Variants of a minibinder against ribonuclease VapC

The target is ribonuclease VapC: MSRPVLLDASAIIAYIRKEPGGEEVLQALMQGKQDFLVSAVQLVEVEGKLVSDGSFTPEQVRSRIHRLGHLLEVVPFEARAQKAAGFYYARRRPYDLSLGDALCLGLAEVLGADVMTAEQTWATIPDLPFQVLLIRRPSGEGA

The starting binder is: MTEREIFRKRLRANYDLIEKNYTEEELKLVGVLFVEGDELTEEQKEKIAKMIRDDPELREKLQKLKPLFEDNEVFQEIVK

Structure prediction before any mutation:
Amino acid sequence: MSRPVLLDASAIIAYIRKEPGGEEVLQALMQGKQDFLVSAVQLVEVEGKLVSDGSFTPEQVRSRIHRLGHLLEVVPFEARAQKAAGFYYARRRPYDLSLGDALCLGLAEVLGADVMTAEQTWATIPDLPFQVLLIRRPSGEGA
Amino acid sequence: MTEREIFRKRLRANYDLIEKNYTEEELKLVGVLFVEGDELTEEQKEKIAKMIRDDPELREKLQKLKPLFEDNEVFQEIVK
């Protein structure tokens, strides 16, 4: 059975801003092969970043997120994920993980989900109990 | 069950059909119409409509998706 996929804020931002990999996010969502999720916490970061840099109004971001709700499910951050998130946050420094990143990784572990992200450093984290699905590949790396 | 939950389940139920019959580029096009349709300018809509009109194979393939996207006005308008 296909594992669910939890998107982090960077993947959604890449789609909304039309950054490299954003079209691949949209394509994956339209394929319907897996259940796609995003945490409500990550959506705070999406709106906050897009509004604060002047790129979008809050209404524009919320409209786009509403439409995406037909393709992905918004889930809460649940207390049962606290221990896993705390583990990642305590070990954050080699990977420059924010609190939001740690919450996303912890939630993915508890949900049995893989993670979709633009954050290249997440793929370097050892011993994750899920896959890190990068929305873009580094060019020129090992052909 | 919400309308969005029903749509997600319907999309998931059709994954084999979609994977077998549609390219990544075709799905990106459909996704733009579905997610961004209300934000497209008339010029952008006409560009997409012309692309479909000028490619009978693409048009036929997208017409087969109309039942899946019946609630999306822009998709229904552009895909004839």

Every structure and outcome here comes from a computer prediction, and none is measured in the laboratory.

Round 1 makes the edit Y15->S, and the variant is predicted to bind more tightly. In the binder's first helix, the tyrosine rests against target K33. Serine touches both G32 and K33 of that target loop, while binder D16 and E19 gain salt bridges to K33. Removing the ring probably lets these acids reach the lysine. The variant becomes the baseline, the design on which further edits are built and judged until one outranks it.

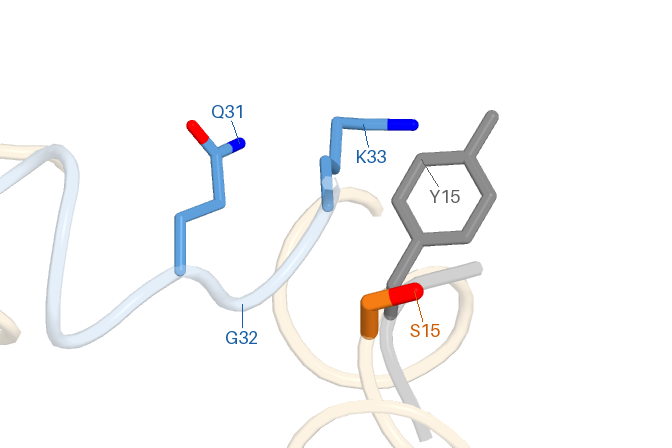
Y15->S beside target Q31, G32 and K33, with the old side chain gray, the new one orange and target residues blue. In every panel, a dashed line is a polar contact in that particular model; the text follows the consensus of the predictions, so the two can differ.

Round 2 combines E24->K with N72->D, and the pair ranks higher. Position 24, in the binder's second helix, touches target Q27 with either side chain. Binder N72, a loop residue, has no lasting partner, whereas aspartate forms a salt bridge with target R67. That bridge is the likelier cause, although this round cannot separate the edits. Both enter the baseline.

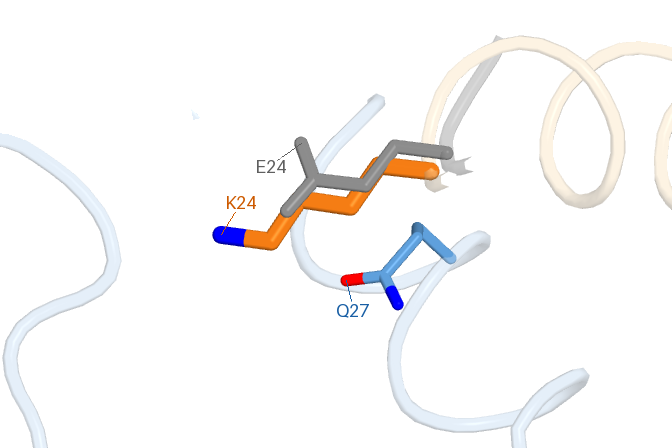
E24->K beside target Q27.

In round 3, L27->N and G31->W together are predicted to be strongly deleterious. Binder position 27 gives up its contact with target Q31. The tryptophan, replacing a glycine that only grazes target L26 and M30, spreads across target Y15, K18, G22, E23 and L26. The binder shifts, perhaps to accommodate the ring, and its R4 loses target H66, G69 and H70. Neither edit is kept.

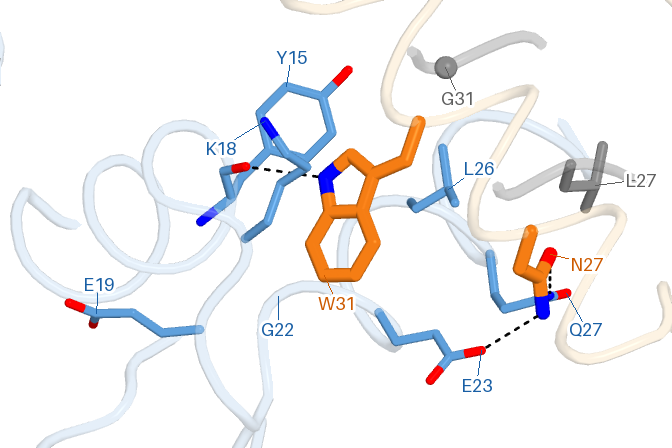
G31->W and L27->N near target Y15, K18, E23, L26 and Q27, with the old binder laid onto the new pose.

Round 4 pairs V35->Y with D38->W, and the result is far inferior by the score. The tyrosine keeps valine's contacts with target Y15 and L68, but the tryptophan only brushes target S63 and R67. Between them, binder E36 loses its hydrogen bond to target Y15 and its contact with R64. Added bulk may displace this useful neighbour, and the baseline stands.

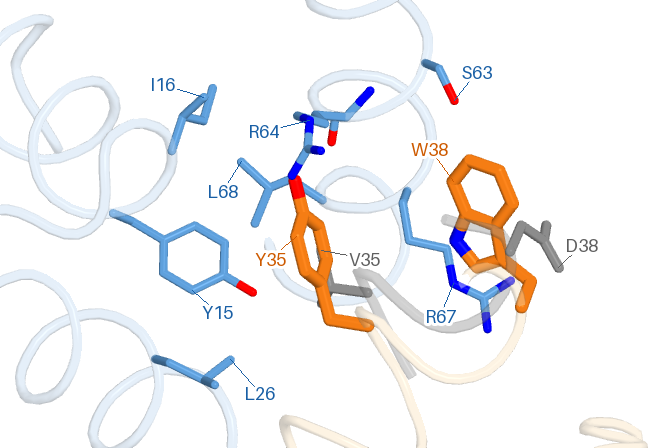
V35->Y and D38->W near target Y15, S63, R64, R67 and L68.

With V35->Q alone in round 5, predicted binding is improved. Valine offers only nonpolar contact to target Y15, R64 and L68. Glutamine lies along target R67, L68 and L71 and hydrogen-bonds to the backbone of R67 and L68. Its amide plausibly suits the end of this target helix, where backbone carbonyls often lack partners. Binder E3 also gains a hydrogen bond to target H70. The edit is carried forward.

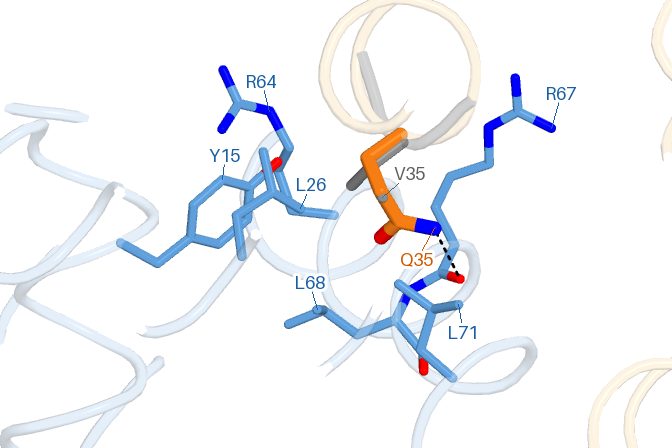
V35->Q among target Y15, R64, R67, L68 and L71.

Round 6 tests F34->Y, which ranks lower. Either ring sits against target H70 and L71, and the backbone hydrogen bond to target R67 persists. However, binder E3 loses its bond to target H70, and binder R4 its packing against H66. The added hydroxyl may disturb the fit nearby, so phenylalanine stays.

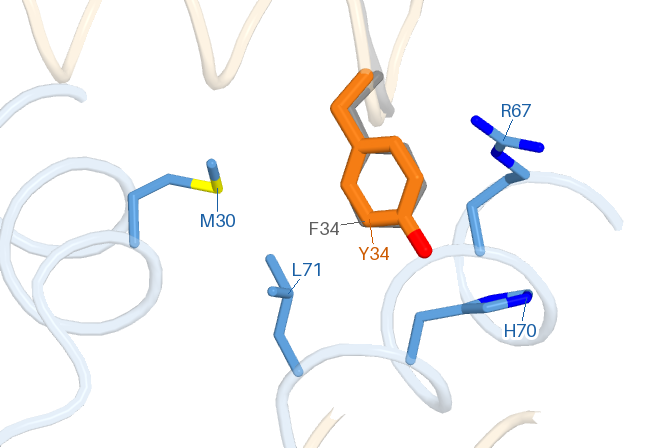
F34->Y beside target M30, R67, H70 and L71.

Round 7 introduces S15->M and E19->K, and predicted binding is sharply reduced. In the baseline, binder S15 nestles against target G32 and K33, and binder E19 pairs with K33. The variant cannot be placed reliably, so its contacts are unknown. Renewed bulk at position 15 or repulsion between lysines could be responsible. Both edits are dropped.

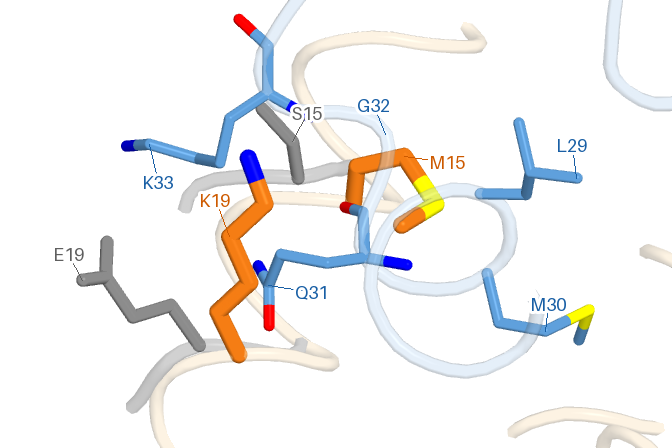
E19->K and S15->M near target Q31, G32 and K33, with the variant laid onto the earlier pose.

The edits of round 8, E19->H and V32->F, rank far below the baseline. Histidine retains neither glutamate's salt bridge to target K33 nor its contact with Q31. Phenylalanine meets target L26, L29 and M30, where valine hardly reaches L26, but the binder moves and its R4 loses the hydrogen bonds to target H66. Either lost charge or added bulk might drive this, and neither edit is retained.

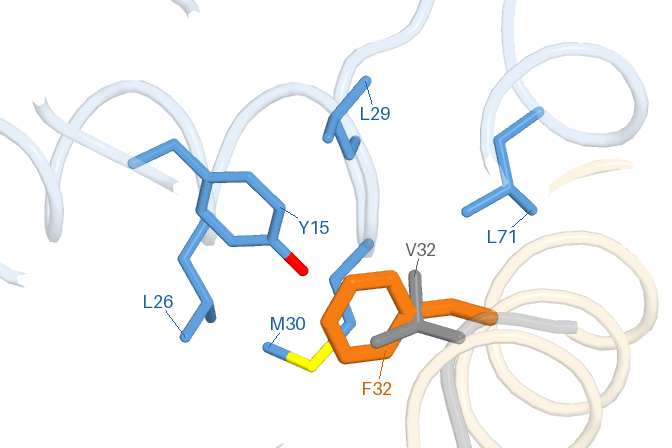
V32->F near target L26, L29 and M30, with the old binder laid onto the new pose.

Round 9 makes I18->T, and the variant is predicted to bind much more weakly. Isoleucine in the first helix leans on target Q31, while the smaller, more polar threonine finds no stable partner. The binder repositions, breaking the hydrogen bonds from its E3 and R4 to target H70 and H66. Isoleucine, which remains, may help set the binder's orientation.

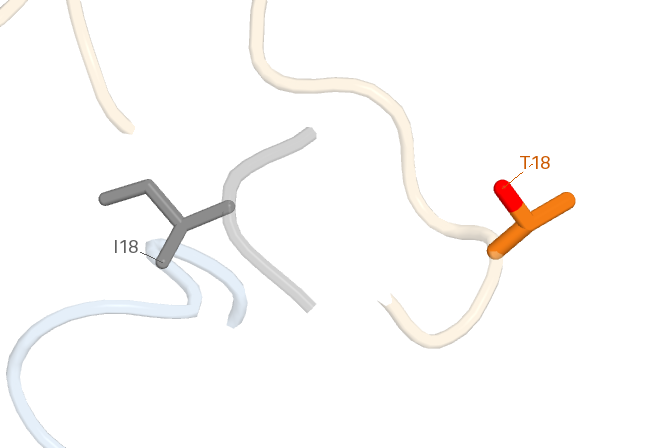
I18->T, with the old binder laid onto the new pose.

G31->F, in round 10, is far inferior by the score. The ring reaches target L26, M30 and L71, a seemingly good hydrophobic match. Yet binder E3, R12 and S15 lose hydrogen bonds to target H70, S2 and Q31, respectively. Together with round 3, this suggests that a large ring here keeps the first helix from seating properly. Glycine is kept.

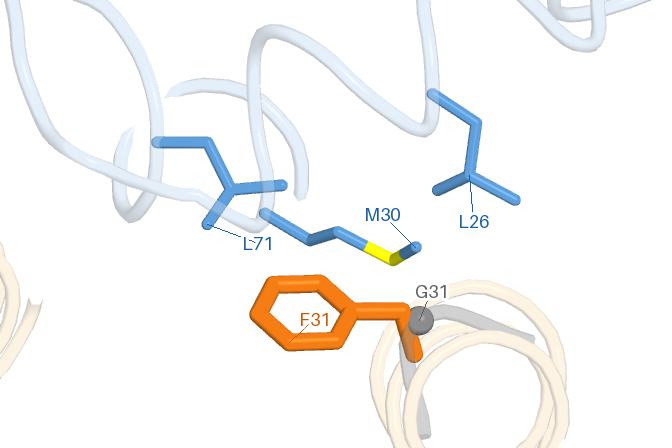
G31->F against target L26, M30 and L71.

Round 11 joins L11->I with G37->S, a combination predicted to be highly deleterious. Binder L11 contacts target M30 and G32, whereas isoleucine lies against L71 and L72 in a shifted pose. Serine adds a hydrogen bond to target R67 where glycine has no regular contact, but binder E3 and R4 lose theirs to the target histidines. The two effects cannot be separated, and the pair is discarded.

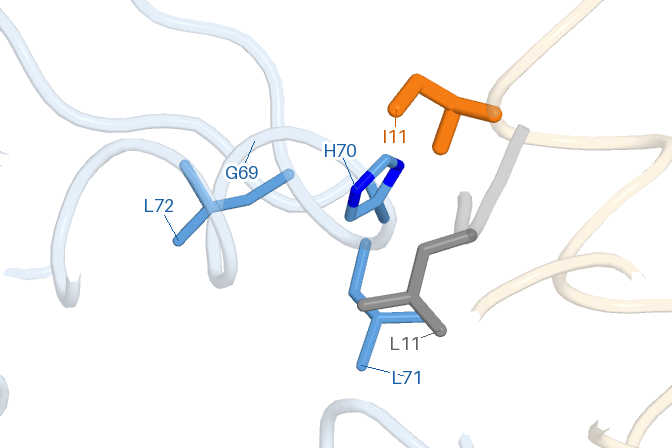
L11->I near target G69, H70, L71 and L72, with the old binder laid onto the new pose.

Round 12 applies R4->F and Q35->V, and the variant ranks much lower. Phenylalanine covers target H66, G69 and H70 as arginine does, but cannot hydrogen-bond to H66. Valine reverses round 5, returning to target Y15 and L68 without the backbone bonds. Packing alone appears a poor substitute for these polar contacts, though each edit's share is uncertain. The baseline holds.

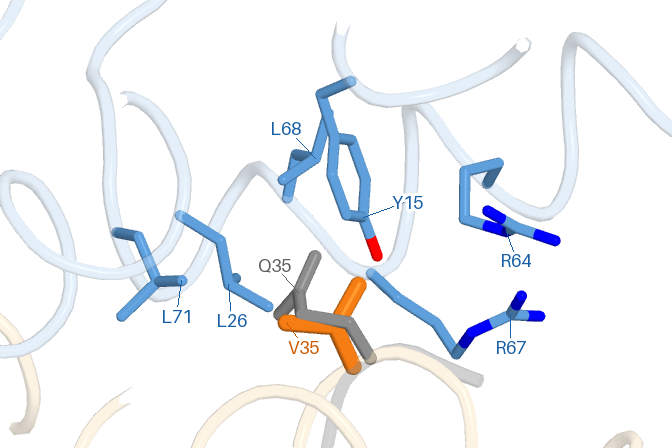
Q35->V among target Y15, R64, R67, L68 and L71.

After R12->N in round 13, predicted binding is greatly reduced. Binder R12 forms a salt bridge with target D35 and hydrogen bonds to target S2 and the K33 backbone. No trustworthy arrangement emerges for the variant. Asparagine, short and uncharged, presumably cannot span this network, and arginine stays.

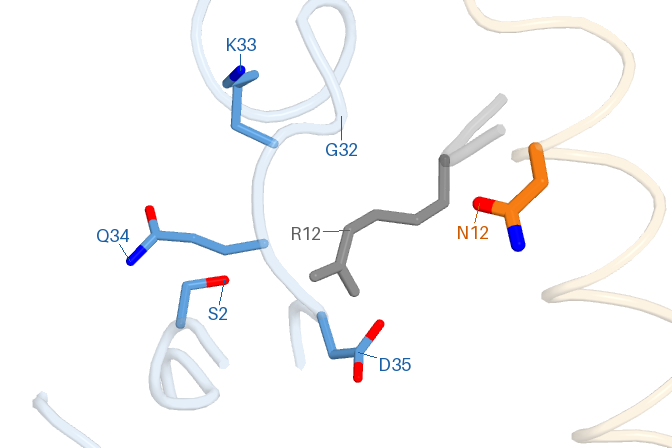
R12->N near target S2, K33, Q34 and D35, with the variant laid onto the earlier pose.

Round 14 tries Q35->M, which is predicted to bind more weakly. Methionine touches target R67, L68 and L71 as glutamine does, and adds Y15, but the backbone hydrogen bonds vanish, as does the bond from binder E3 to target H70. Since the side chains are similar in size, the amide probably explains glutamine's advantage. The edit is set aside.

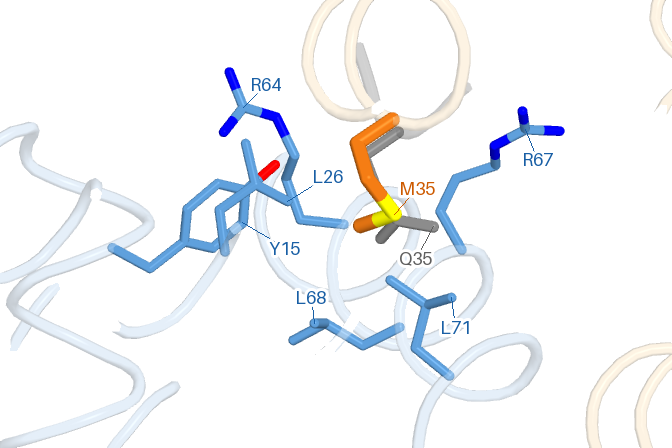
Q35->M among target Y15, R67, L68 and L71.

In round 15, E36->K is predicted to be strongly deleterious. The binder's glutamate hydrogen-bonds to target Y15, pairs with K18 and touches R64. The lysine variant has no dependable placement, but a positive charge between target K18 and R64 would be expected to repel both. Glutamate remains.

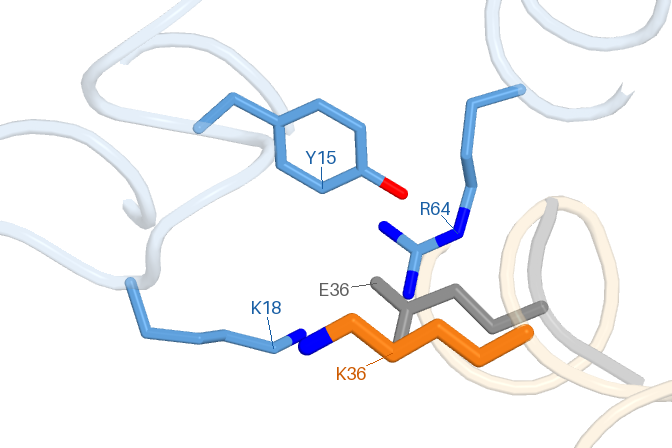
E36->K near target Y15, K18 and R64, with the variant laid onto the earlier pose.

Round 16 makes R8->N, and the design ranks far lower. Arginine hydrogen-bonds to the backbone of target G69 and stretches along H70 through E73. Asparagine holds none of these contacts, probably for lack of reach. The binder shifts, its E3 and R4 lose their hydrogen bonds, and the edit is rejected.

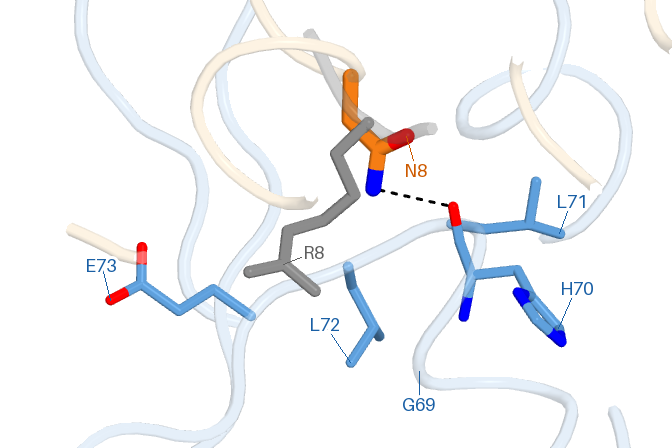
R8->N beside target G69, H70, L71, L72 and E73.

With K24->E in round 17, predicted binding is essentially unchanged. Both side chains touch target Q27, and the baseline keeps lysine. Because this undoes one edit of round 2 at no clear cost, N72->D probably accounts for that earlier gain.

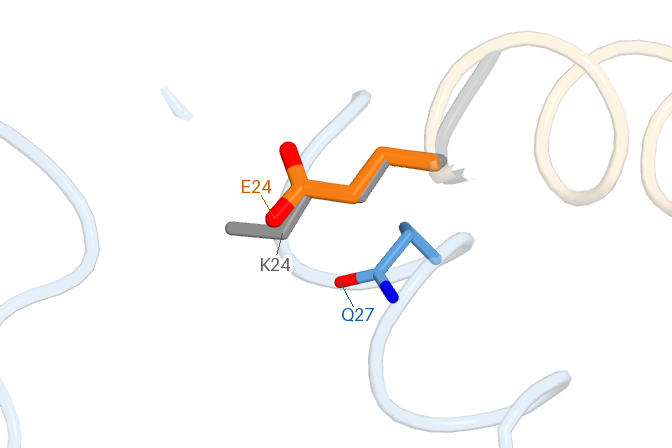
K24->E beside target Q27.

The best design carries Y15->S, E24->K, V35->Q and N72->D. It ranks far higher than the start, and its interface is predicted with confidence. Its sequence is: MTEREIFRKRLRANSDLIEKNYTKEELKLVGVLFQEGDELTEEQKEKIAKMIRDDPELREKLQKLKPLFEDDEVFQEIVK

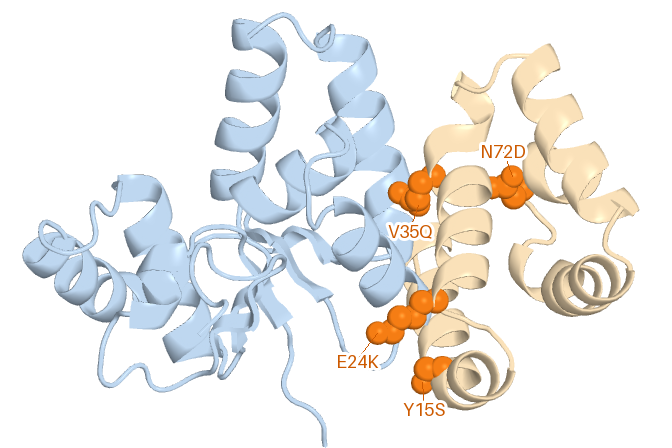
The final complex, with the target pale blue, the binder pale orange and side chains that differ from the start as orange spheres.

Against this target, the predictions favor long arginines at binder positions 4, 8 and 12, reaching the target backbone at H66, G69 and K33. The same binder helix suits hydrophobic L11 and I18 beside target M30 through G32, and a small residue at 15, with acids at 16 and 19 to meet target K33. In the second helix, they favor glycine at 31, phenylalanine at 34 against target H70 and L71, and glutamine at 35 to bond with the target backbone. Binder acids at 36, 38, 39 and 72 complement target K18, R64 and R67, while binder position 24 accepts either charge.

The predictions disfavor shortening binder R8, R12 or I18, placing lysine opposite the target's basic residues, and adding large rings to the second helix. Extra hydrophobic contact repeatedly ranks lower when it comes at the expense of existing hydrogen bonds.